Q: A loop phenylalanine, with a histidine beside it, marks this site on a WWE domain-containing protein from Rotaria. The binder is a nanobody.

The target sequence is: MSDEKVQWFWNAAPNPFDKNQSPTWTPYSGEDNKIIEEHFQKKSLKAELKNHFIYFNERMQVQKQDFHRQRPIKREPPPK

The starting binder is: EVQLVESGGGLVQPGGSLTLSCAASGSTSGILVTAWYRQAPGKKRELVAGIDSEGKTKYMDSVKGRFTISRDNAKNSVYLQMNSLRAEDTAVYYCAAFAELSLRLFGYWGQGTLVTVSS

Here is the predicted structure of the unmutated complex.
């Protein structure tokens, strides 16, 4: 098993549907980052954070109270 | 599968009004929010207004008080009433629906309808 540190990010840019927009990658907190990675390693489809859902196949974060607020996520390093 | 069909776009003078319609068909279960987006030439696609399954609405600041989103559940349709139109409202308007089914996220988009606000 790799000892590399894994960090998940979400794109804070105002319009996540515009591919020409420069991304603003914001790291998840240590607690959220751990939850996301644990579900990722279990091959879960979805993870639940305090205020958001994470959809792994779609690579999206979705706000629980406002479902149209969806933002891309990424993992560093990328999955092998 | 969900299909979304927009209608109601056209040419209108500044200060005028238009009503856009978005009719949904197919397997519409699981839709949690329907929204209108717009994209002007050379600009980013932006959320204009949204309505969730409970009827809660949301608007971008520049259209608040001028645009009204509403839903008719019997017709599987969502409407955008646009009043006091301005030149900067000129754009292609897209209807989008976002759903969750079997823990997967789905997004559906219409083909768009052109709104031109011009003297």

How do they meet?

A: All structures and binding outcomes here are computed predictions, not experimental measurements. Numbering runs sequentially along each chain, without an antibody scheme. The binder's CDR1 rests against that pair, target Phe67 and His68, CDR2 reaches target Asp66, and CDR3 stretches across to target Leu45 and Lys46. The framework contacts the area around target Phe17.

Q: The start is our incumbent. What does mutating Arg104 to His in CDR3 do?

A: Arg104 forms a salt bridge with target Glu58 and lies against target Leu45 and Asn57. The variant is a far poorer predicted binder, with no reliable placement. Histidine, shorter and mostly neutral, probably cannot replace the salt bridge.

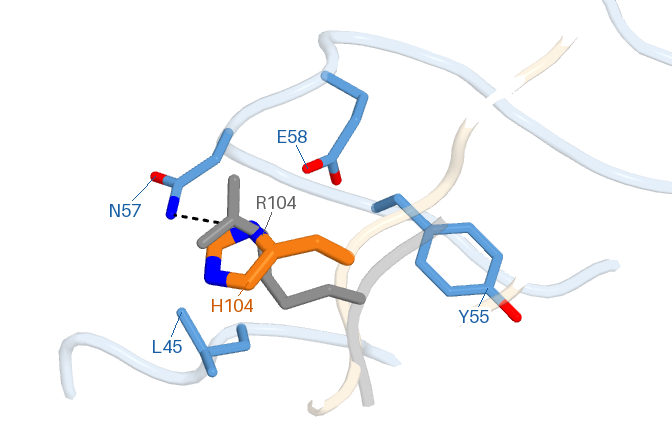
Arg104 to His, with the old side chain gray, the new one orange, and target Leu45, Tyr55, Asn57 and Glu58 blue. The close-ups each come from a single predicted structure, whose polar contacts are dashed; the text follows the consensus of the predictions, so the two can differ.

Q: And Lys58 to Ser in CDR2?

A: Binder Lys58 pairs with target Asp66 and touches His68, close to the target's likewise positive Arg69. The prediction is about level, so the incumbent stays. Serine hydrogen-bonds to His68, which, with less charge repulsion, may offset the lost salt bridge.

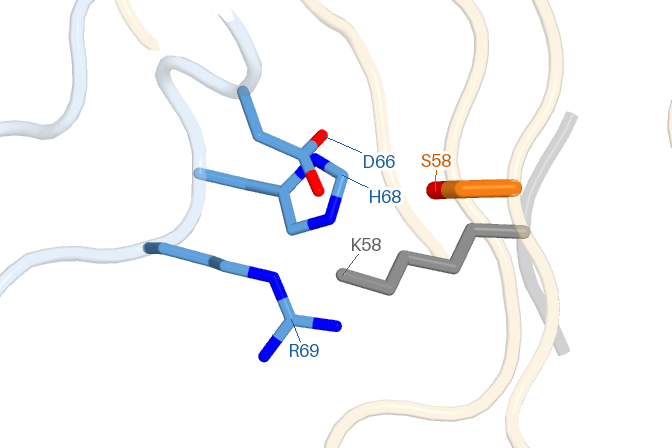
Lys58 to Ser, with target Asp66, His68 and Arg69.

Q: What about Ala99 to Leu in CDR3?

A: Ala99 only grazes target Phe67. Leucine brings a large predicted loss, and the binding arrangement becomes uncertain. The contacts do not explain this, though extra bulk might distort the loop.

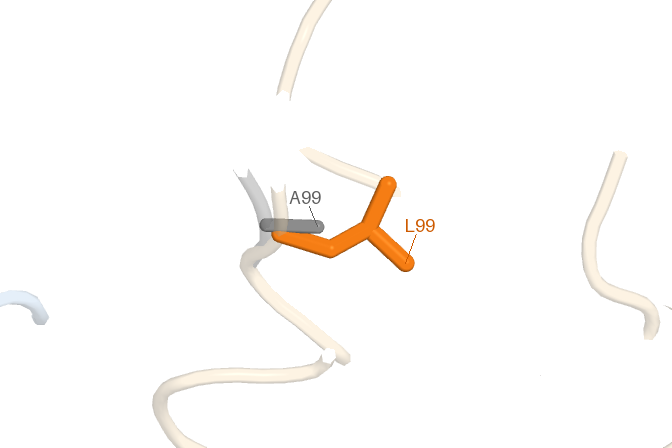
Ala99 to Leu, overlaid on the incumbent's pose.

Q: How does Leu105 to His fare?

A: This CDR3 leucine nestles among target Tyr55, Glu58, Met60, Val62, Phe67 and Gln70. Histidine comes out far behind in the prediction, without a settled pose. A polar ring likely suits this largely hydrophobic patch poorly.

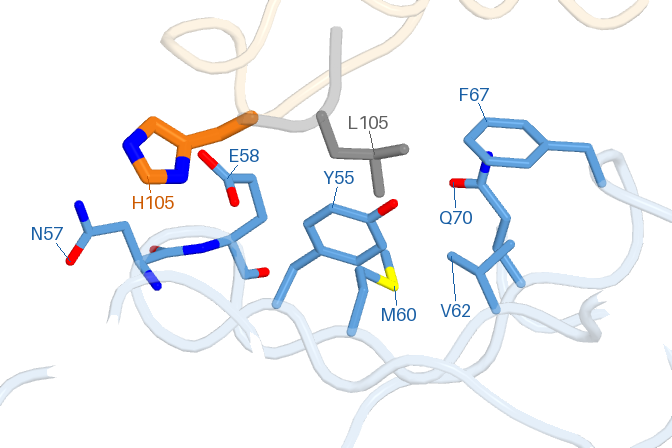
Leu105 to His, overlaid on the incumbent's pose, with target Tyr55, Asn57, Glu58, Met60, Val62, Phe67 and Gln70.

Q: What if a CDR3 charge is reversed, Glu100 to Arg?

A: Glu100 makes a salt bridge with target Lys46, and both leans on and hydrogen-bonds to target Tyr55. The variant is predicted to bind much more weakly and cannot be placed reliably. Arginine presumably turns attraction to Lys46 into repulsion.

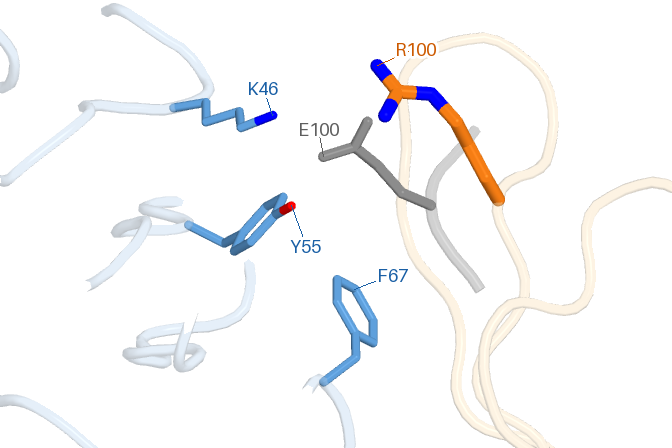
Glu100 to Arg, overlaid on the incumbent's pose, with target Lys46, Tyr55 and Phe67.

Q: And Leu103 to Gly, in the same loop?

A: Leu103 lies against target Leu45 and Lys46. The predicted loss is large, with no clear binding mode. Glycine removes the side chain that does the packing and may also loosen the loop.

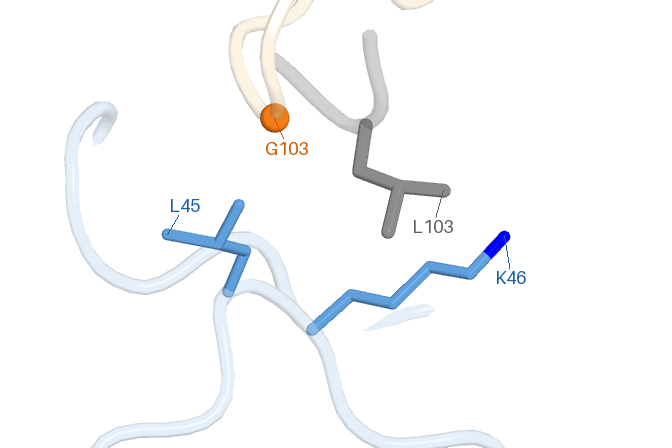
Leu103 to Gly, with target Leu45 and Lys46.

Q: What happens with Arg104 to Ser?

A: This replaces the arginine spanning target Leu45, Asn57 and Glu58. Serine is a much poorer predicted binder, its pose unresolved. It is probably too short to cover that surface, and it has no charge for Glu58.

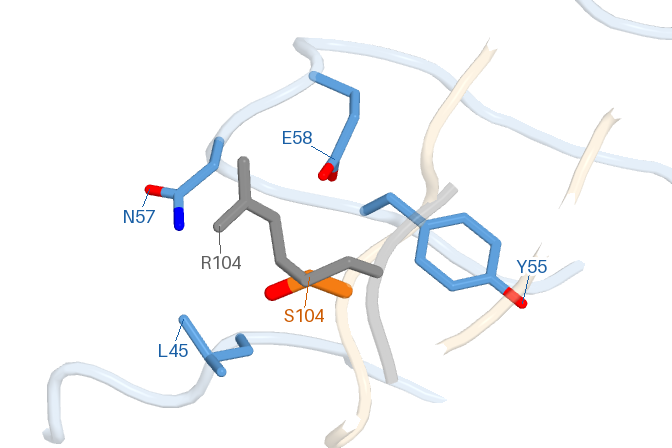
Arg104 to Ser, with target Leu45, Tyr55, Asn57 and Glu58.

Q: This round takes binder Lys58 to Leu. How does it compare?

A: The lysine, again, contacts target Asp66 and His68. Leucine falls far behind in the prediction and has no dependable placement. Since serine is tolerated, losing the salt bridge seems an insufficient explanation; the position may need a polar group.

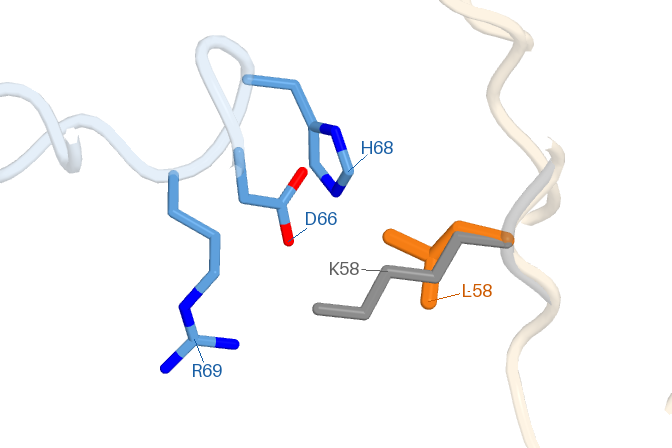
Lys58 to Leu, overlaid on the incumbent's pose, with target Asp66, His68 and Arg69.

Q: And Arg104 to Leu?

A: Arginine offers both packing against target Leu45 and a charge for target Glu58. With leucine, predicted binding is far weaker and the pose uncertain. Hydrophobic packing alone is apparently not enough.

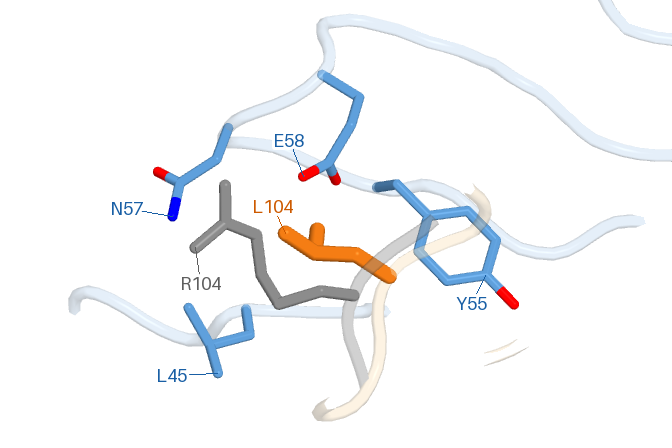
Arg104 to Leu, overlaid on the incumbent's pose, with target Leu45, Tyr55, Asn57 and Glu58.

Q: What does Glu100 to Ile do?

A: It replaces the partner of target Lys46 and Tyr55. The result is a large predicted loss, with no well-defined complex. Isoleucine can form neither the salt bridge nor the hydrogen bond, suggesting that trouble here extends beyond charge reversal.

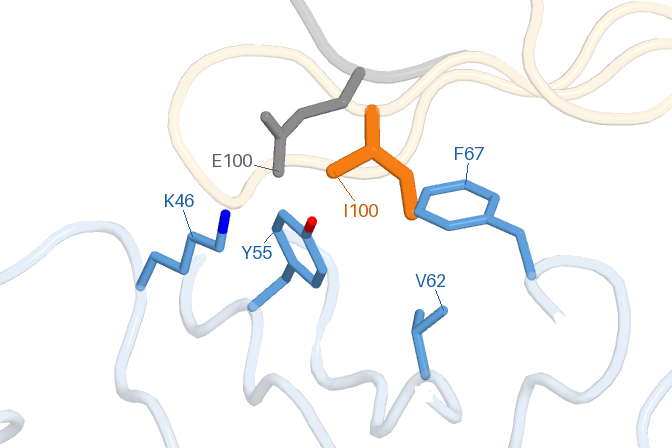
Glu100 to Ile, overlaid on the incumbent's pose, with target Lys46, Tyr55, Val62 and Phe67.

Q: How about Arg104 to Gln?

A: The arginine's contacts are still target Leu45, Asn57 and Glu58. Glutamine comes out behind in the prediction, less severely than histidine, serine or leucine, though its placement is also unreliable. A long polar side chain may partly imitate arginine while lacking its charge.

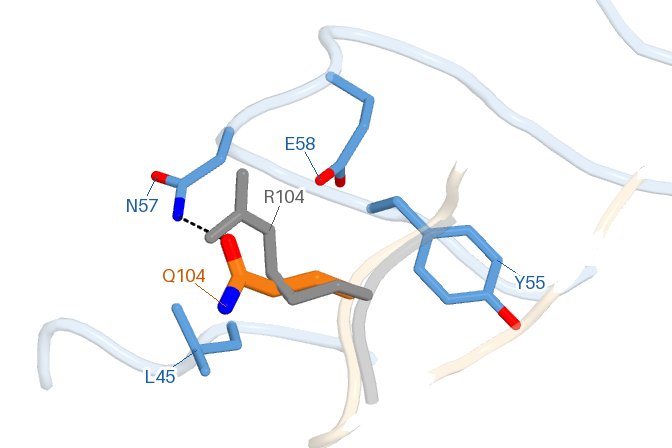
Arg104 to Gln, with target Leu45, Tyr55, Asn57 and Glu58.

Q: The start is still the incumbent. What about Phe98 to Leu in CDR3?

A: Phe98 touches target Phe17, Phe67 and Gln70. The variant is a better predicted binder and becomes the incumbent. Leucine keeps only the Gln70 contact, while binder Glu100 gains packing against target Lys46. In the framework, Tyr37 leaves target Phe17, and Arg45 loses a backbone hydrogen bond to target Asn15. The smaller side chain may let CDR3 settle more comfortably despite those lost contacts.

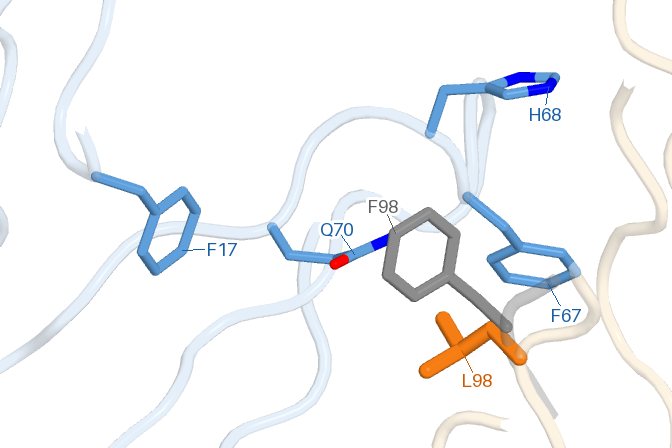
Phe98 to Leu, with target Phe17, Phe67, His68 and Gln70.

Q: And from there, Leu98 to Ile?

A: Leu98 rests on target Gln70. Its isomer is predicted to bind far more weakly, so leucine stays. Isoleucine still touches Gln70, but binder Glu100 loses its packing against target Lys46. Branching next to the backbone may shift the loop.

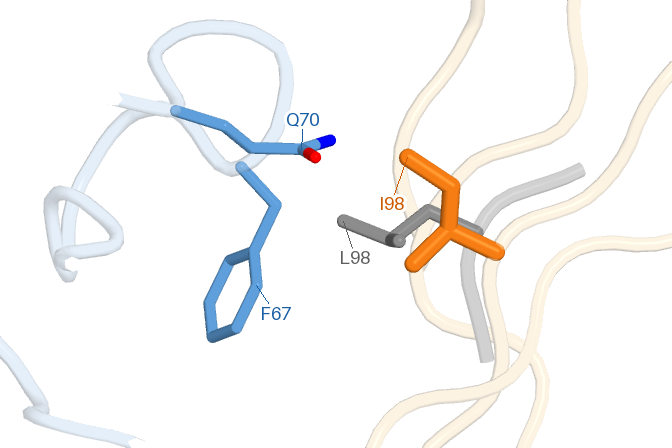
Leu98 to Ile, with target Phe67 and Gln70.

Q: What comes of Glu54 to Asn in CDR2?

A: Glu54 has no consistent contact with the target. Asparagine gives a predicted gain and joins Leu98 in the incumbent. It hydrogen-bonds to the backbone of target Lys64 and Gln65, probably anchoring CDR2 to that loop. Removing a negative charge near target Asp66 could also help.

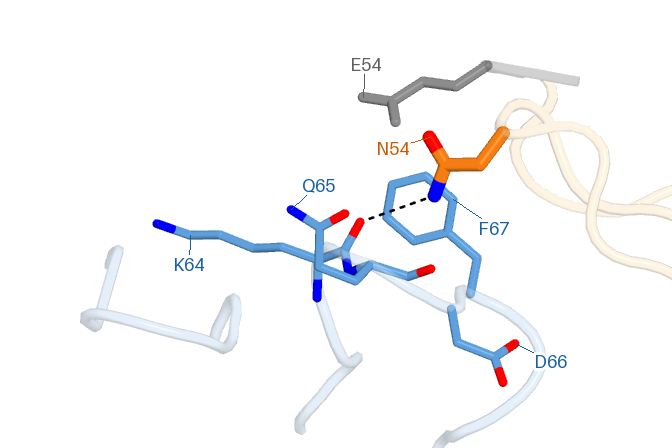
Glu54 to Asn, with target Lys64, Gln65, Asp66 and Phe67.

Q: How does Glu100 to Trp fare?

A: Glu100 now packs against both target Lys46 and Tyr55, keeping its salt bridge and hydrogen bond. Tryptophan makes a far poorer predicted binder, without a trustworthy pose. As with arginine and isoleucine, the missing carboxylate is the likely cause.

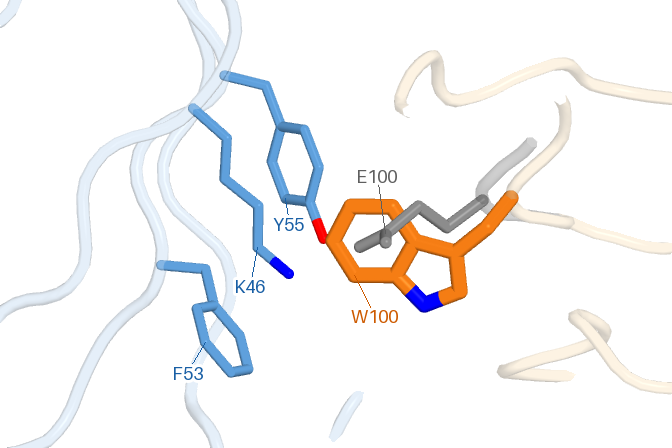
Glu100 to Trp, overlaid on the incumbent's pose, with target Lys46, Phe53 and Tyr55.

Q: And Ser102 to Gly in CDR3?

A: Ser102 just brushes target Leu45. Predicted binding is essentially unchanged, and the incumbent keeps serine. Glycine makes the same glancing contact, so the hydroxyl seems to contribute little.

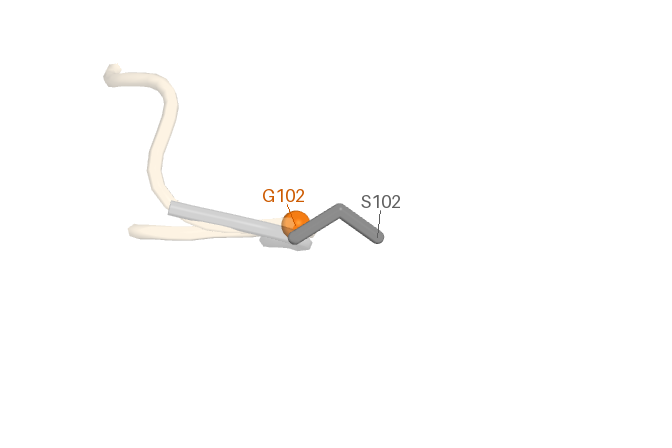
Ser102 to Gly, in close-up.

Q: What about Leu105 to Tyr?

A: In the incumbent, Leu105 sits against target Tyr55, Glu58 and Met60. The mutation causes a large predicted loss and leaves the placement in doubt. Together with histidine, this suggests that the patch accommodates rigid rings bearing polar groups poorly.

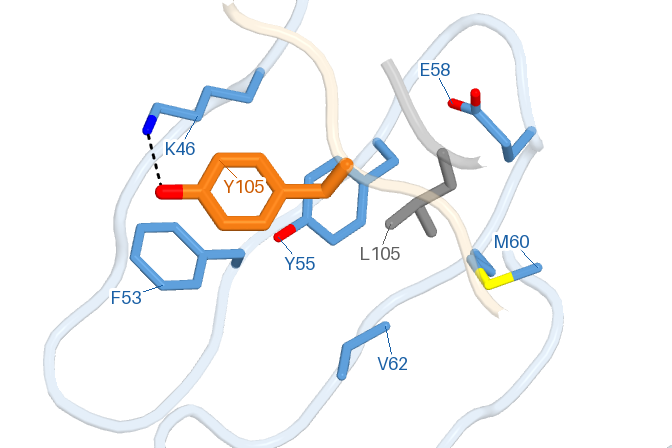
Leu105 to Tyr, with target Lys46, Phe53, Tyr55, Glu58, Met60 and Val62.

Q: What does binder Thr57 to Val do in CDR2?

A: Thr57 makes only marginal contact with target His68. The two designs come out about even in the prediction, so threonine stays. Valine is similar in shape and just as peripheral, which probably explains the tie.

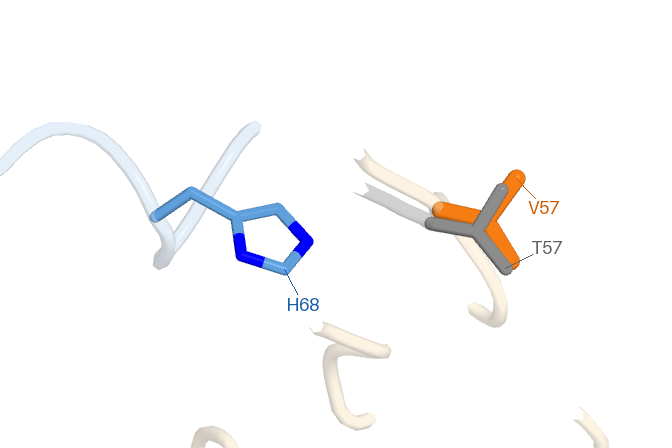
Thr57 to Val, with target His68.

Q: Which design is best overall?

A: The one carrying Phe98 to Leu and Glu54 to Asn. It is a far better predicted binder than the start, with a confidently modelled interface.

Its sequence is: EVQLVESGGGLVQPGGSLTLSCAASGSTSGILVTAWYRQAPGKKRELVAGIDSNGKTKYMDSVKGRFTISRDNAKNSVYLQMNSLRAEDTAVYYCAALAELSLRLFGYWGQGTLVTVSS

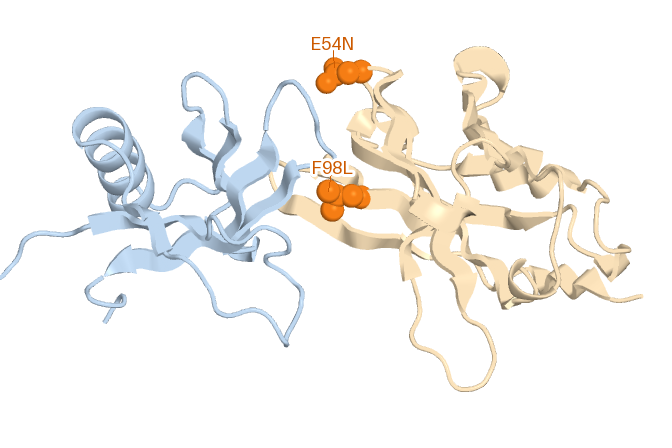
The final complex, with the target pale blue, the binder pale orange, and the changed side chains, Asn54 and Leu98, as orange spheres.

Q: So what does this target want from a binder?

A: The predictions favor a CDR3 that combines matched charges with aliphatic packing: Glu100 for target Lys46 and Tyr55, Arg104 for target Glu58, Leu103 against target Leu45 and Lys46, and Leu105 against target Tyr55 and Met60. At binder position 98 they prefer leucine to phenylalanine or isoleucine, and at 99 alanine to leucine.

Along the target loop from Lys64 to His68, they favor binder Asn54 for backbone hydrogen bonds and a polar residue at binder position 58, while the binder's Leu32, Val33, Asp52 and Ser53 surround target Phe67. Binder positions 57 and 102 tolerate the modest mutations tried. The changes to avoid are removing the charge at binder position 100 or 104, stripping the side chain from 103, putting a polar ring at 105, and placing leucine at 58.